# Tuning a nanobody against a YafQ family toxin

The target is a YafQ family toxin from a type II toxin-antitoxin system in Bacteroidota. The modelled site is a largely helical surface near its N-terminus, where hydrophobic side chains lie among basic and acidic ones.

Target sequence: MYRLEYTTNFKKDLKTCKKRGLELHLLQRVIDILQETGTLPNQYRPHKLSGKFEGLWECHIKSDWLLIWQQNDTELVLIMTDTGTHADLY

Starting nanobody: QVQLVETGGGLVQPGGSLRLSCTASGFTFSDYYMNWVRQAPGKGLEWLSLISGSGSRISYADSVKGRFTISRDNAKNTLYLQMNSLQPDDTAVYFCARAEFSIGDIMIGLLDHWGQGTQVTVSS

Predicted starting complex, target first:
Amino acid sequence: MYRLEYTTNFKKDLKTCKKRGLELHLLQRVIDILQETGTLPNQYRPHKLSGKFEGLWECHIKSDWLLIWQQNDTELVLIMTDTGTHADLY
Amino acid sequence: QVQLVETGGGLVQPGGSLRLSCTASGFTFSDYYMNWVRQAPGKGLEWLSLISGSGSRISYADSVKGRFTISRDNAKNTLYLQMNSLQPDDTAVYFCARAEFSIGDIMIGLLDHWGQGTQVTVSS
């Protein structure tokens, strides 16, 4: 099981997601799965990023709802950095 | 519509035990962290415990750790609180509550739906 950390930016993004009416329990489900094993089912399409978020991971909570995180498999740490729609993040 | 209904409260002697139940309907129970919170007469709300949707993560307030046990049965949509070694200062209304989202710190303000509460009275 991984240790979870949340950045200040993630907490800001979470408030924005709540304002947009996004169902936060869906985000919780994905984070819980990721915390358990460090991996996600293919339906969430987890992948490494380049460019703006070089070296971070991304997945899809829903078609326009993204989660971005940093993962250290040696120390078993997950750092939640960003979440929101494509427009909000890119 | 989300409904949470607590049962199992009552009068118990000091040192006694009670098991509270909370039956959930109107949502996918296994998707949500669930919490127990209590309010003693004339006091504010006191968070007691949480359990993750799968039941794999559990946390307790220091005031009840070792005496209370939270559990859930997702097949029955039911949350439980086993309370042992009850003392007069455990007298309170006990609520189950659904968490909208759980960040490492417990925030009562993130509890979006609450039951009606069940009274627990510890007295000789």

All structures and binding changes here come from computational prediction, with nothing measured at the bench. Residues are numbered sequentially along each chain, without an antibody scheme. Mutations are always in the nanobody, and the partners they touch are in the target. Each trial modifies the incumbent, the best design so far, and is compared with it.

## Trial 1: Phe101Ile

Phe101, in CDR3, rests against the target's Tyr6, Leu14, Leu24, Leu27, Gln28 and Ile31. With Phe101Ile, predicted affinity comes out about level, and the starting design remains the incumbent. Isoleucine keeps the leucines and Gln28 but no longer reaches Tyr6 or Ile31, which suggests that this hydrophobic patch does not require an aromatic ring.

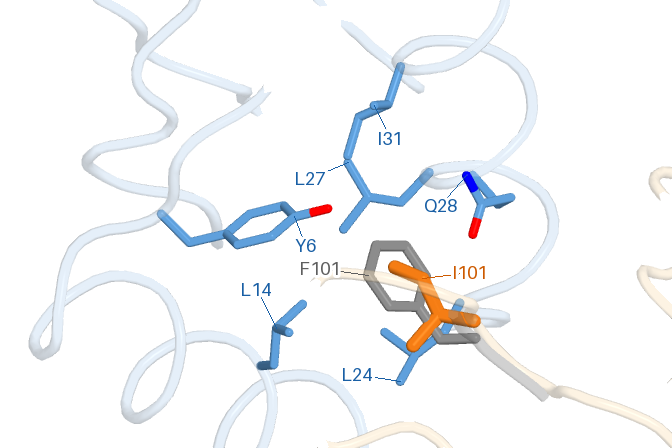
Phe101Ile, with the old side chain in gray, the new one in orange and target residues Tyr6, Leu14, Leu24, Leu27, Gln28 and Ile31 in blue. The close-ups each come from a single predicted structure, whose polar contacts are dashed; only those that persist from model to model count as bonds in the text.

## Trial 2: Asp31Lys

Asp31, in CDR1, lies against the target's His25 and forms a salt bridge with Arg29. Predicted affinity after Asp31Lys is reduced, so the aspartate stays. The variant cannot be placed on the target with confidence. Probably the charge reversal turns an attraction to Arg29 into a repulsion.

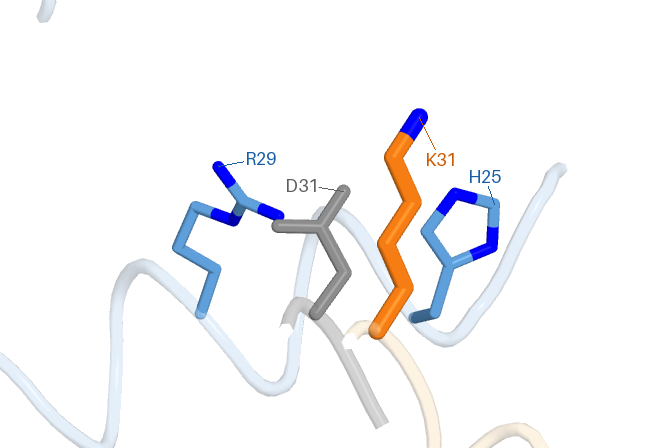
Asp31Lys beside the target's His25 and Arg29.

## Trial 3: Arg57Ala

Arg57, in CDR2, makes a salt bridge with the target's Asp32 and a hydrogen bond to Gln35. According to the prediction, the Arg57Ala variant binds about as well as the incumbent, which is retained. Alanine makes no consistent contact, so the arginine's interactions appear to add little here, perhaps because water satisfies these polar groups nearly as well.

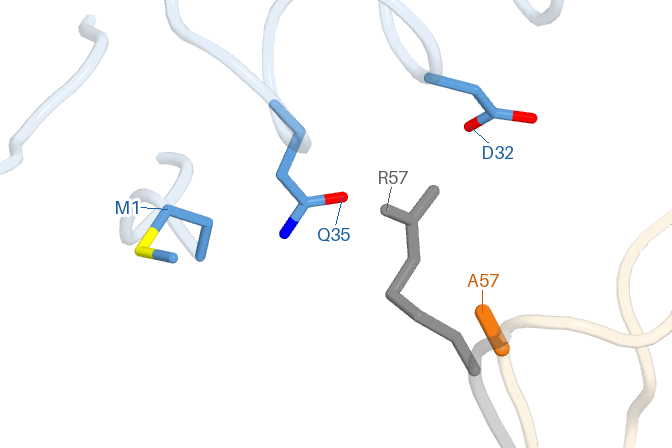
Arg57Ala with the target's Met1, Asp32 and Gln35.

## Trial 4: Asp31Phe, Tyr32His and Tyr33Phe

These are neighbours in CDR1. Asp31 pairs with the target's Arg29, Tyr32 hydrogen-bonds to His25, and Tyr33 lies across Gln28 and Asp32, hydrogen-bonding to the latter. When it comes to this combination, modelled binding gets far worse, and it is dropped.

No reliable binding geometry emerges. The phenylalanines remove a carboxylate and a hydroxyl that served polar partners, a plausible cause, although the mutations cannot be judged separately.

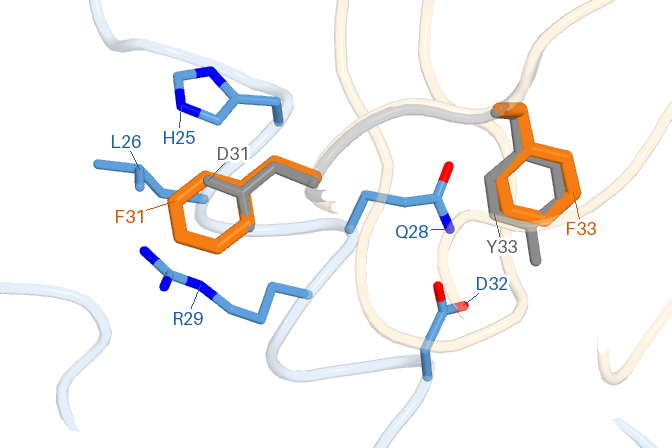
Asp31Phe and Tyr33Phe, with the variant superposed on the earlier design's pose, near the target's His25, Gln28, Arg29 and Asp32.

## Trial 5: Tyr33Glu, Ser56Phe and Phe101Val

Tyr33 bonds to the target's Asp32, Ser56 in CDR2 only grazes Met1, and Phe101 covers the leucine patch. With Tyr33Glu, Ser56Phe and Phe101Val, computed affinity is sharply down, and the incumbent stands.

The prediction leaves the nanobody's placement uncertain. Glutamate may repel Asp32, valine may be too small for the patch, and a ring at 56 may crowd the interface's edge; any of these could contribute.

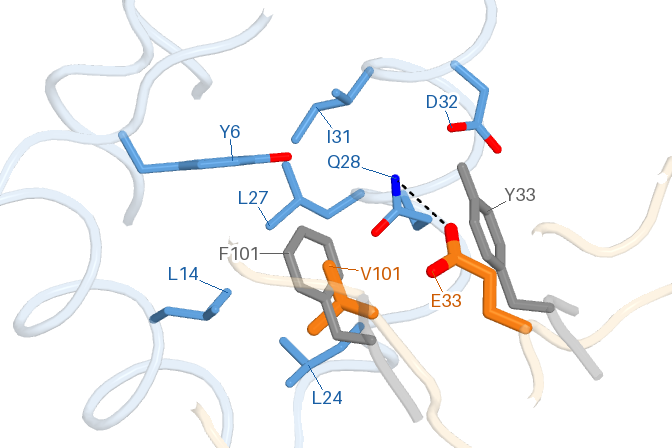
Phe101Val and Tyr33Glu with target residues including Leu14, Leu24, Leu27, Gln28 and Asp32.

## Trial 6: Tyr32Met and Arg57Ser

Tyr32 leans on the target's His25 and hydrogen-bonds to it, while Arg57 engages Asp32 and Gln35. Expected affinity after Tyr32Met and Arg57Ser is lower, so neither is kept. There is no trustworthy complex to inspect. Since alanine is tolerated at 57, suspicion falls on the loss of Tyr32, though serine need not behave like alanine.

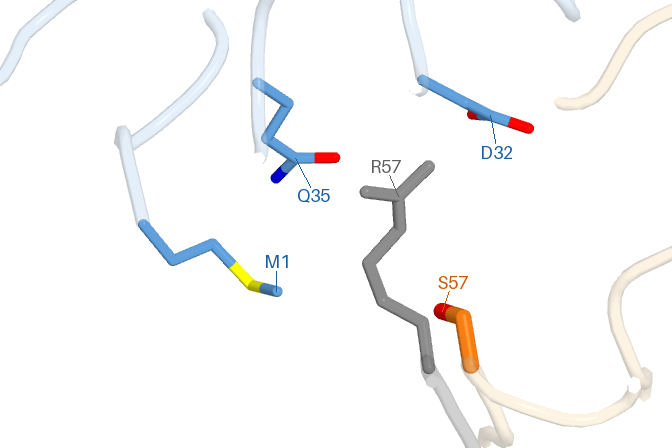
Arg57Ser near the target's Met1, Asp32 and Gln35.

## Trial 7: Glu100Gln, Gly104Pro and Gly109Glu

All three lie in CDR3. Glu100 touches the target's Leu24 and forms a salt bridge with Lys18, Gly104 brushes Tyr6, and Gly109 has no regular partner. The prediction has this variant binding far better than the incumbent, and it takes over with all three mutations.

Gln100 gives up the salt bridge but keeps Leu24, and its backbone hydrogen-bonds to that of His25. Glu109 makes a backbone hydrogen bond to Lys18, while Pro104 has no persistent contact. Elsewhere, the nanobody's Ile103 and Asp105 reach Lys11, and Arg57 trades packing against Gln35 for a salt bridge with Glu36. Replacing two glycines may stiffen the loop in a useful shape, but no single mutation can take the credit.

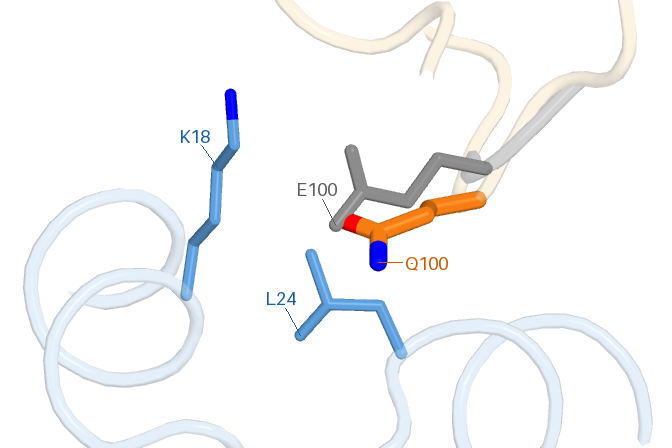
Glu100Gln beside the target's Lys18 and Leu24.

## Trial 8: Tyr33Lys and Ile106Glu

Tyr33 still sits on the target's Gln28 and Asp32, and Ile106 in CDR3 lies against Lys15. As for Tyr33Lys with Ile106Glu, predicted binding gets much worse, and both are discarded.

The variant finds no convincing placement. On paper each new charge complements a target neighbour, but the lost packing and the cost of desolvating those charges may outweigh any attraction.

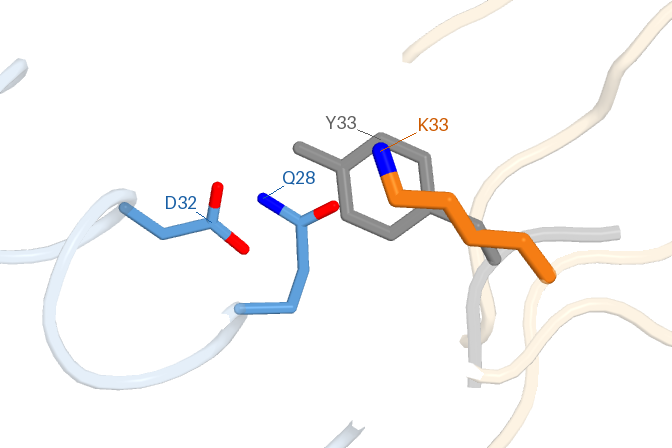
Tyr33Lys with the target's Gln28 and Asp32.

## Trial 9: Phe101Trp

In this incumbent, Phe101 touches the target's Phe10 as well as its earlier partners. Phe101Trp sends predicted affinity steeply down, so phenylalanine stays. Without a dependable model of the complex I can only infer the reason: the larger indole probably does not fit the space among the target's leucines.

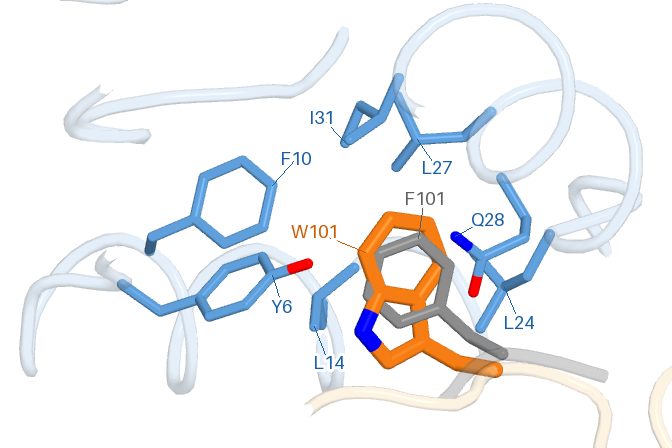
Phe101Trp with the target's Tyr6, Phe10, Leu14, Leu24, Leu27, Gln28 and Ile31.

## Trial 10: Phe101Ile, Ser102Leu and Ile103Phe

Along CDR3, Phe101 fills the hydrophobic patch, Ser102 makes a backbone hydrogen bond to the target's Gln28, and Ile103 contacts Tyr6 and Lys11. Computed affinity after these three mutations is essentially unchanged, and the incumbent holds.

Ile101 again covers the leucines, Leu102 preserves the backbone bond and rests on Gln28, and Phe103 adds Leu14. The nanobody's Gln100 gains hydrogen bonds to the target backbone and Pro104 meets Tyr6, but Asp105 and Ile106 lose their packing against Lys11 and Lys15. The gains and losses may simply cancel.

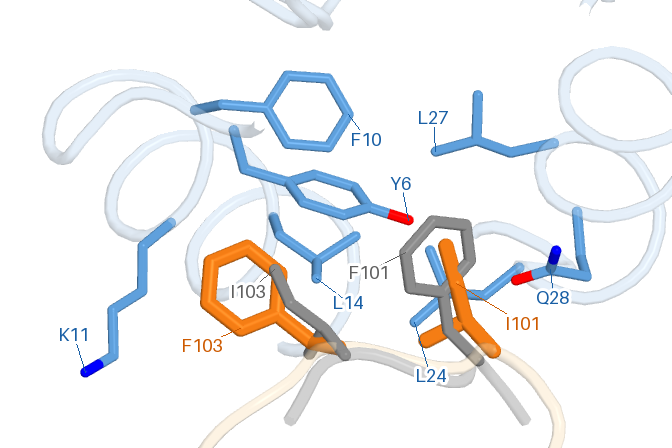
Phe101Ile and Ile103Phe among target residues including Tyr6, Lys11, Leu14, Leu24 and Leu27.

## Trial 11: Phe101Tyr

This mutation adds a hydroxyl to the ring that contacts the target's leucines, Tyr6, Phe10 and Ile31. According to the prediction, the Phe101Tyr variant binds far worse than the incumbent, and it is set aside. Its position on the target is unresolved. The hydroxyl probably lacks either room or a hydrogen-bonding partner, and a size limit would also account for tryptophan.

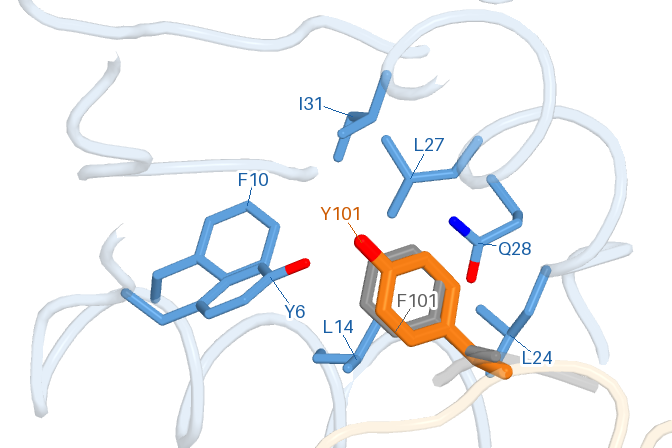
Phe101Tyr with target residues including Tyr6, Phe10, Leu14, Leu27 and Ile31.

## Trial 12: Asp105Leu

Asp105, in CDR3, lies against the target's Lys11 and forms a salt bridge with it. Now, with Asp105Leu, modelled binding gets far weaker, so the aspartate is retained.

Leucine finds no stable partner, and the nanobody's Ile103 and Ile106 lose touch with Lys11 and Lys15, respectively. The aspartate may help hold this whole stretch of loop near the basic side of the site.

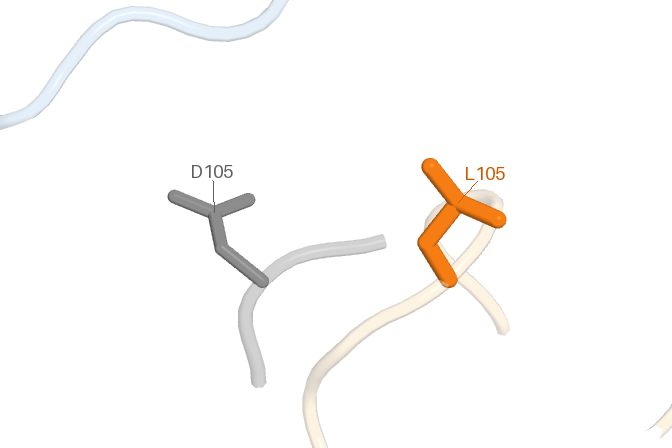
Asp105Leu, with the old binder superposed on the new pose and no target residue near enough to draw.

## Trial 13: Phe101Leu and Leu110Tyr

Phe101 occupies the hydrophobic patch, while Leu110, further along CDR3, only skims the target's Leu14, Lys18 and Leu24. With Phe101Leu and Leu110Tyr, predicted affinity is up, and this variant becomes the incumbent.

Leu101 contacts Leu14, Leu24, Leu27 and Gln28, and Tyr110 settles against Lys18 and Leu24. The target's Lys11 now meets Ile106 instead of Ile103 and Asp105, so that salt bridge is apparently dispensable here. Fuller packing by the tyrosine is an appealing explanation, but neither mutation is tested alone.

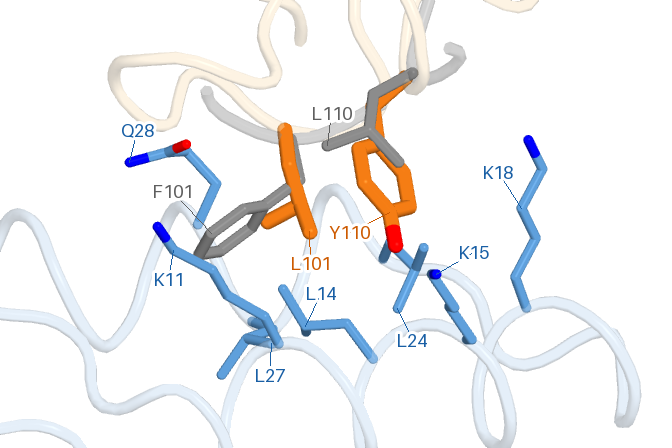
Phe101Leu and Leu110Tyr with target residues including Leu14, Lys18, Leu24 and Leu27.

## Trial 14: Asp31Pro

Asp31 retains its salt bridge with the target's Arg29. Expected affinity after Asp31Pro is reduced, and the incumbent stays. Proline makes no lasting contact and may also distort CDR1. Taken with the lysine result, this suggests that the negative charge is useful here.

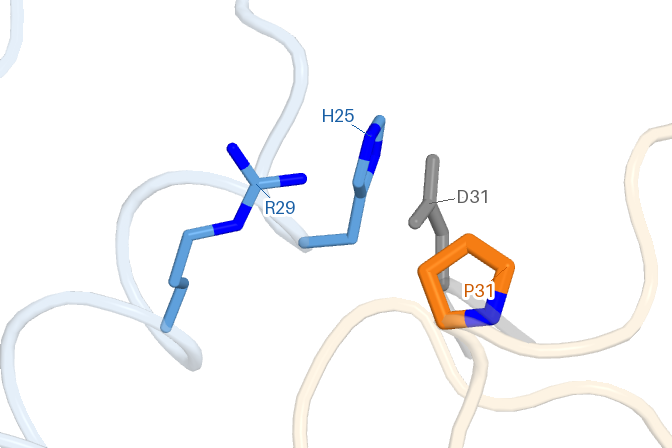
Asp31Pro beside the target's His25 and Arg29.

## Trial 15: Leu101Ile

Leu101 sits against the target's Leu14, Leu24, Leu27 and Gln28. The Leu101Ile variant is predicted to bind better than the incumbent, and replaces it.

Isoleucine has the same partners, but the nanobody's Ile103 now reaches Leu14 and Pro104 rests on Tyr6. Branching closer to the backbone may seat the adjoining loop more snugly. Isoleucine only matches phenylalanine in trial 1, so the advantage seen here is over leucine, in this version of the loop.

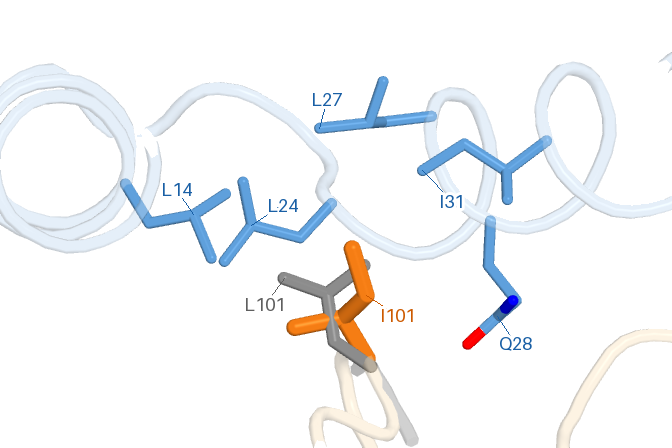
Leu101Ile against the target's Leu14, Leu24, Leu27 and Gln28.

## Trial 16: Arg57Asn, Ser102Leu and Pro104Met

Arg57 forms salt bridges with the target's Asp32 and Glu36 and hydrogen-bonds to Gln35. Ser102 has its backbone bond to Gln28, and Pro104 touches Tyr6. When it comes to replacing all three, computed binding gets far worse, and nothing is carried forward.

Asn57 and Met104 have no steady partners, while Leu102 keeps the backbone bond. The nanobody's Ile101 loses Leu24, Ile103 shifts from Leu14 to Phe10, and Asp105 regains its salt bridge with Lys11. Earlier variants tolerate Leu102 or the loss of Arg57, which makes removing the proline a reasonable suspect, though the arginine may matter more now that it reaches Glu36.

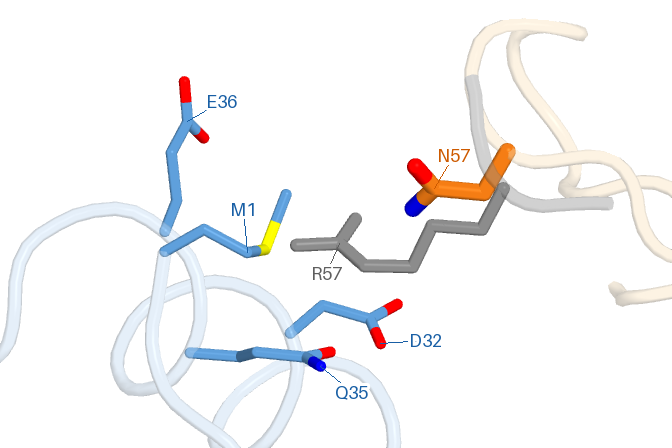
Arg57Asn with the target's Met1, Asp32, Gln35 and Glu36.

## Trial 17: Tyr33Lys and Pro104Gly

Tyr33 spans the target's Gln28 and Asp32, and Pro104 lies on Tyr6. With Tyr33Lys and Pro104Gly, predicted affinity is far down, leaving the incumbent in place.

No well-defined complex results. Lysine removes the aromatic ring and its hydroxyl, and glycine probably loosens CDR3. Every variant lacking Tyr33 fares much worse, but each carries other mutations too.

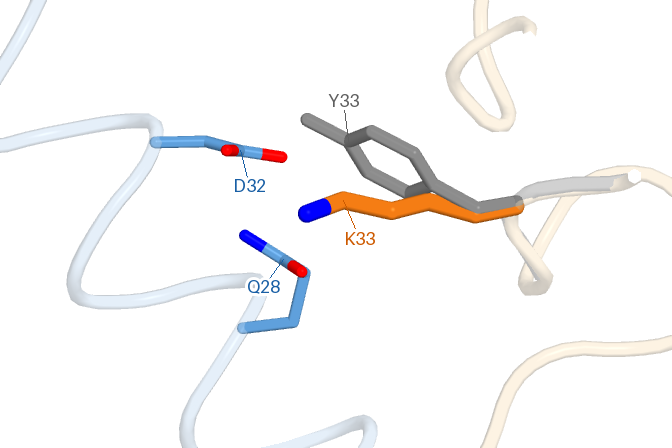
Tyr33Lys, with the variant superposed on the earlier design's pose, beside the target's Gln28 and Asp32.

## The resulting design

The best design overall comes from trial 15 and is predicted to bind far better than the start. It carries Glu100Gln, Phe101Ile, Gly104Pro, Gly109Glu and Leu110Tyr, all in CDR3, and its interface is modelled with confidence.

Final sequence: QVQLVETGGGLVQPGGSLRLSCTASGFTFSDYYMNWVRQAPGKGLEWLSLISGSGSRISYADSVKGRFTISRDNAKNTLYLQMNSLQPDDTAVYFCARAQISIPDIMIEYLDHWGQGTQVTVSS

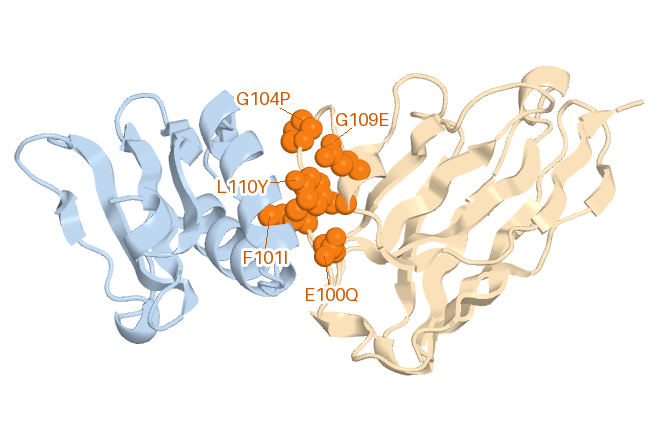
The whole final complex, with the target in pale blue, the nanobody in pale orange and side chains that differ from the start as orange spheres.

## What this target wants from a binder

The predictions favor a compact hydrophobic side chain at nanobody position 101, facing the target's Leu14, Leu24 and Leu27, with isoleucine preferred to leucine. Around it, Ile103, Pro104, Ile106 and Tyr110 extend the packing, while positions 100 and 102 supply backbone hydrogen bonds. Gln100, Pro104 and Glu109 are favored as a set, possibly because they make a firmer loop.

In CDR1, the predictions favor aspartate at 31 opposite the target's Arg29 and, on the evidence of combined mutations, tyrosines at 32 and 33. The nanobody's Arg57 complements the acidic edge of the site, although the starting design does about as well without it.

They disfavor tryptophan or tyrosine at 101, lysine or proline at 31, and leucine in place of Asp105, even though that aspartate has no steady contact in the final model. Swapping well-packed side chains for charged ones also looks unfavorable, even where an opposite charge lies nearby on the target.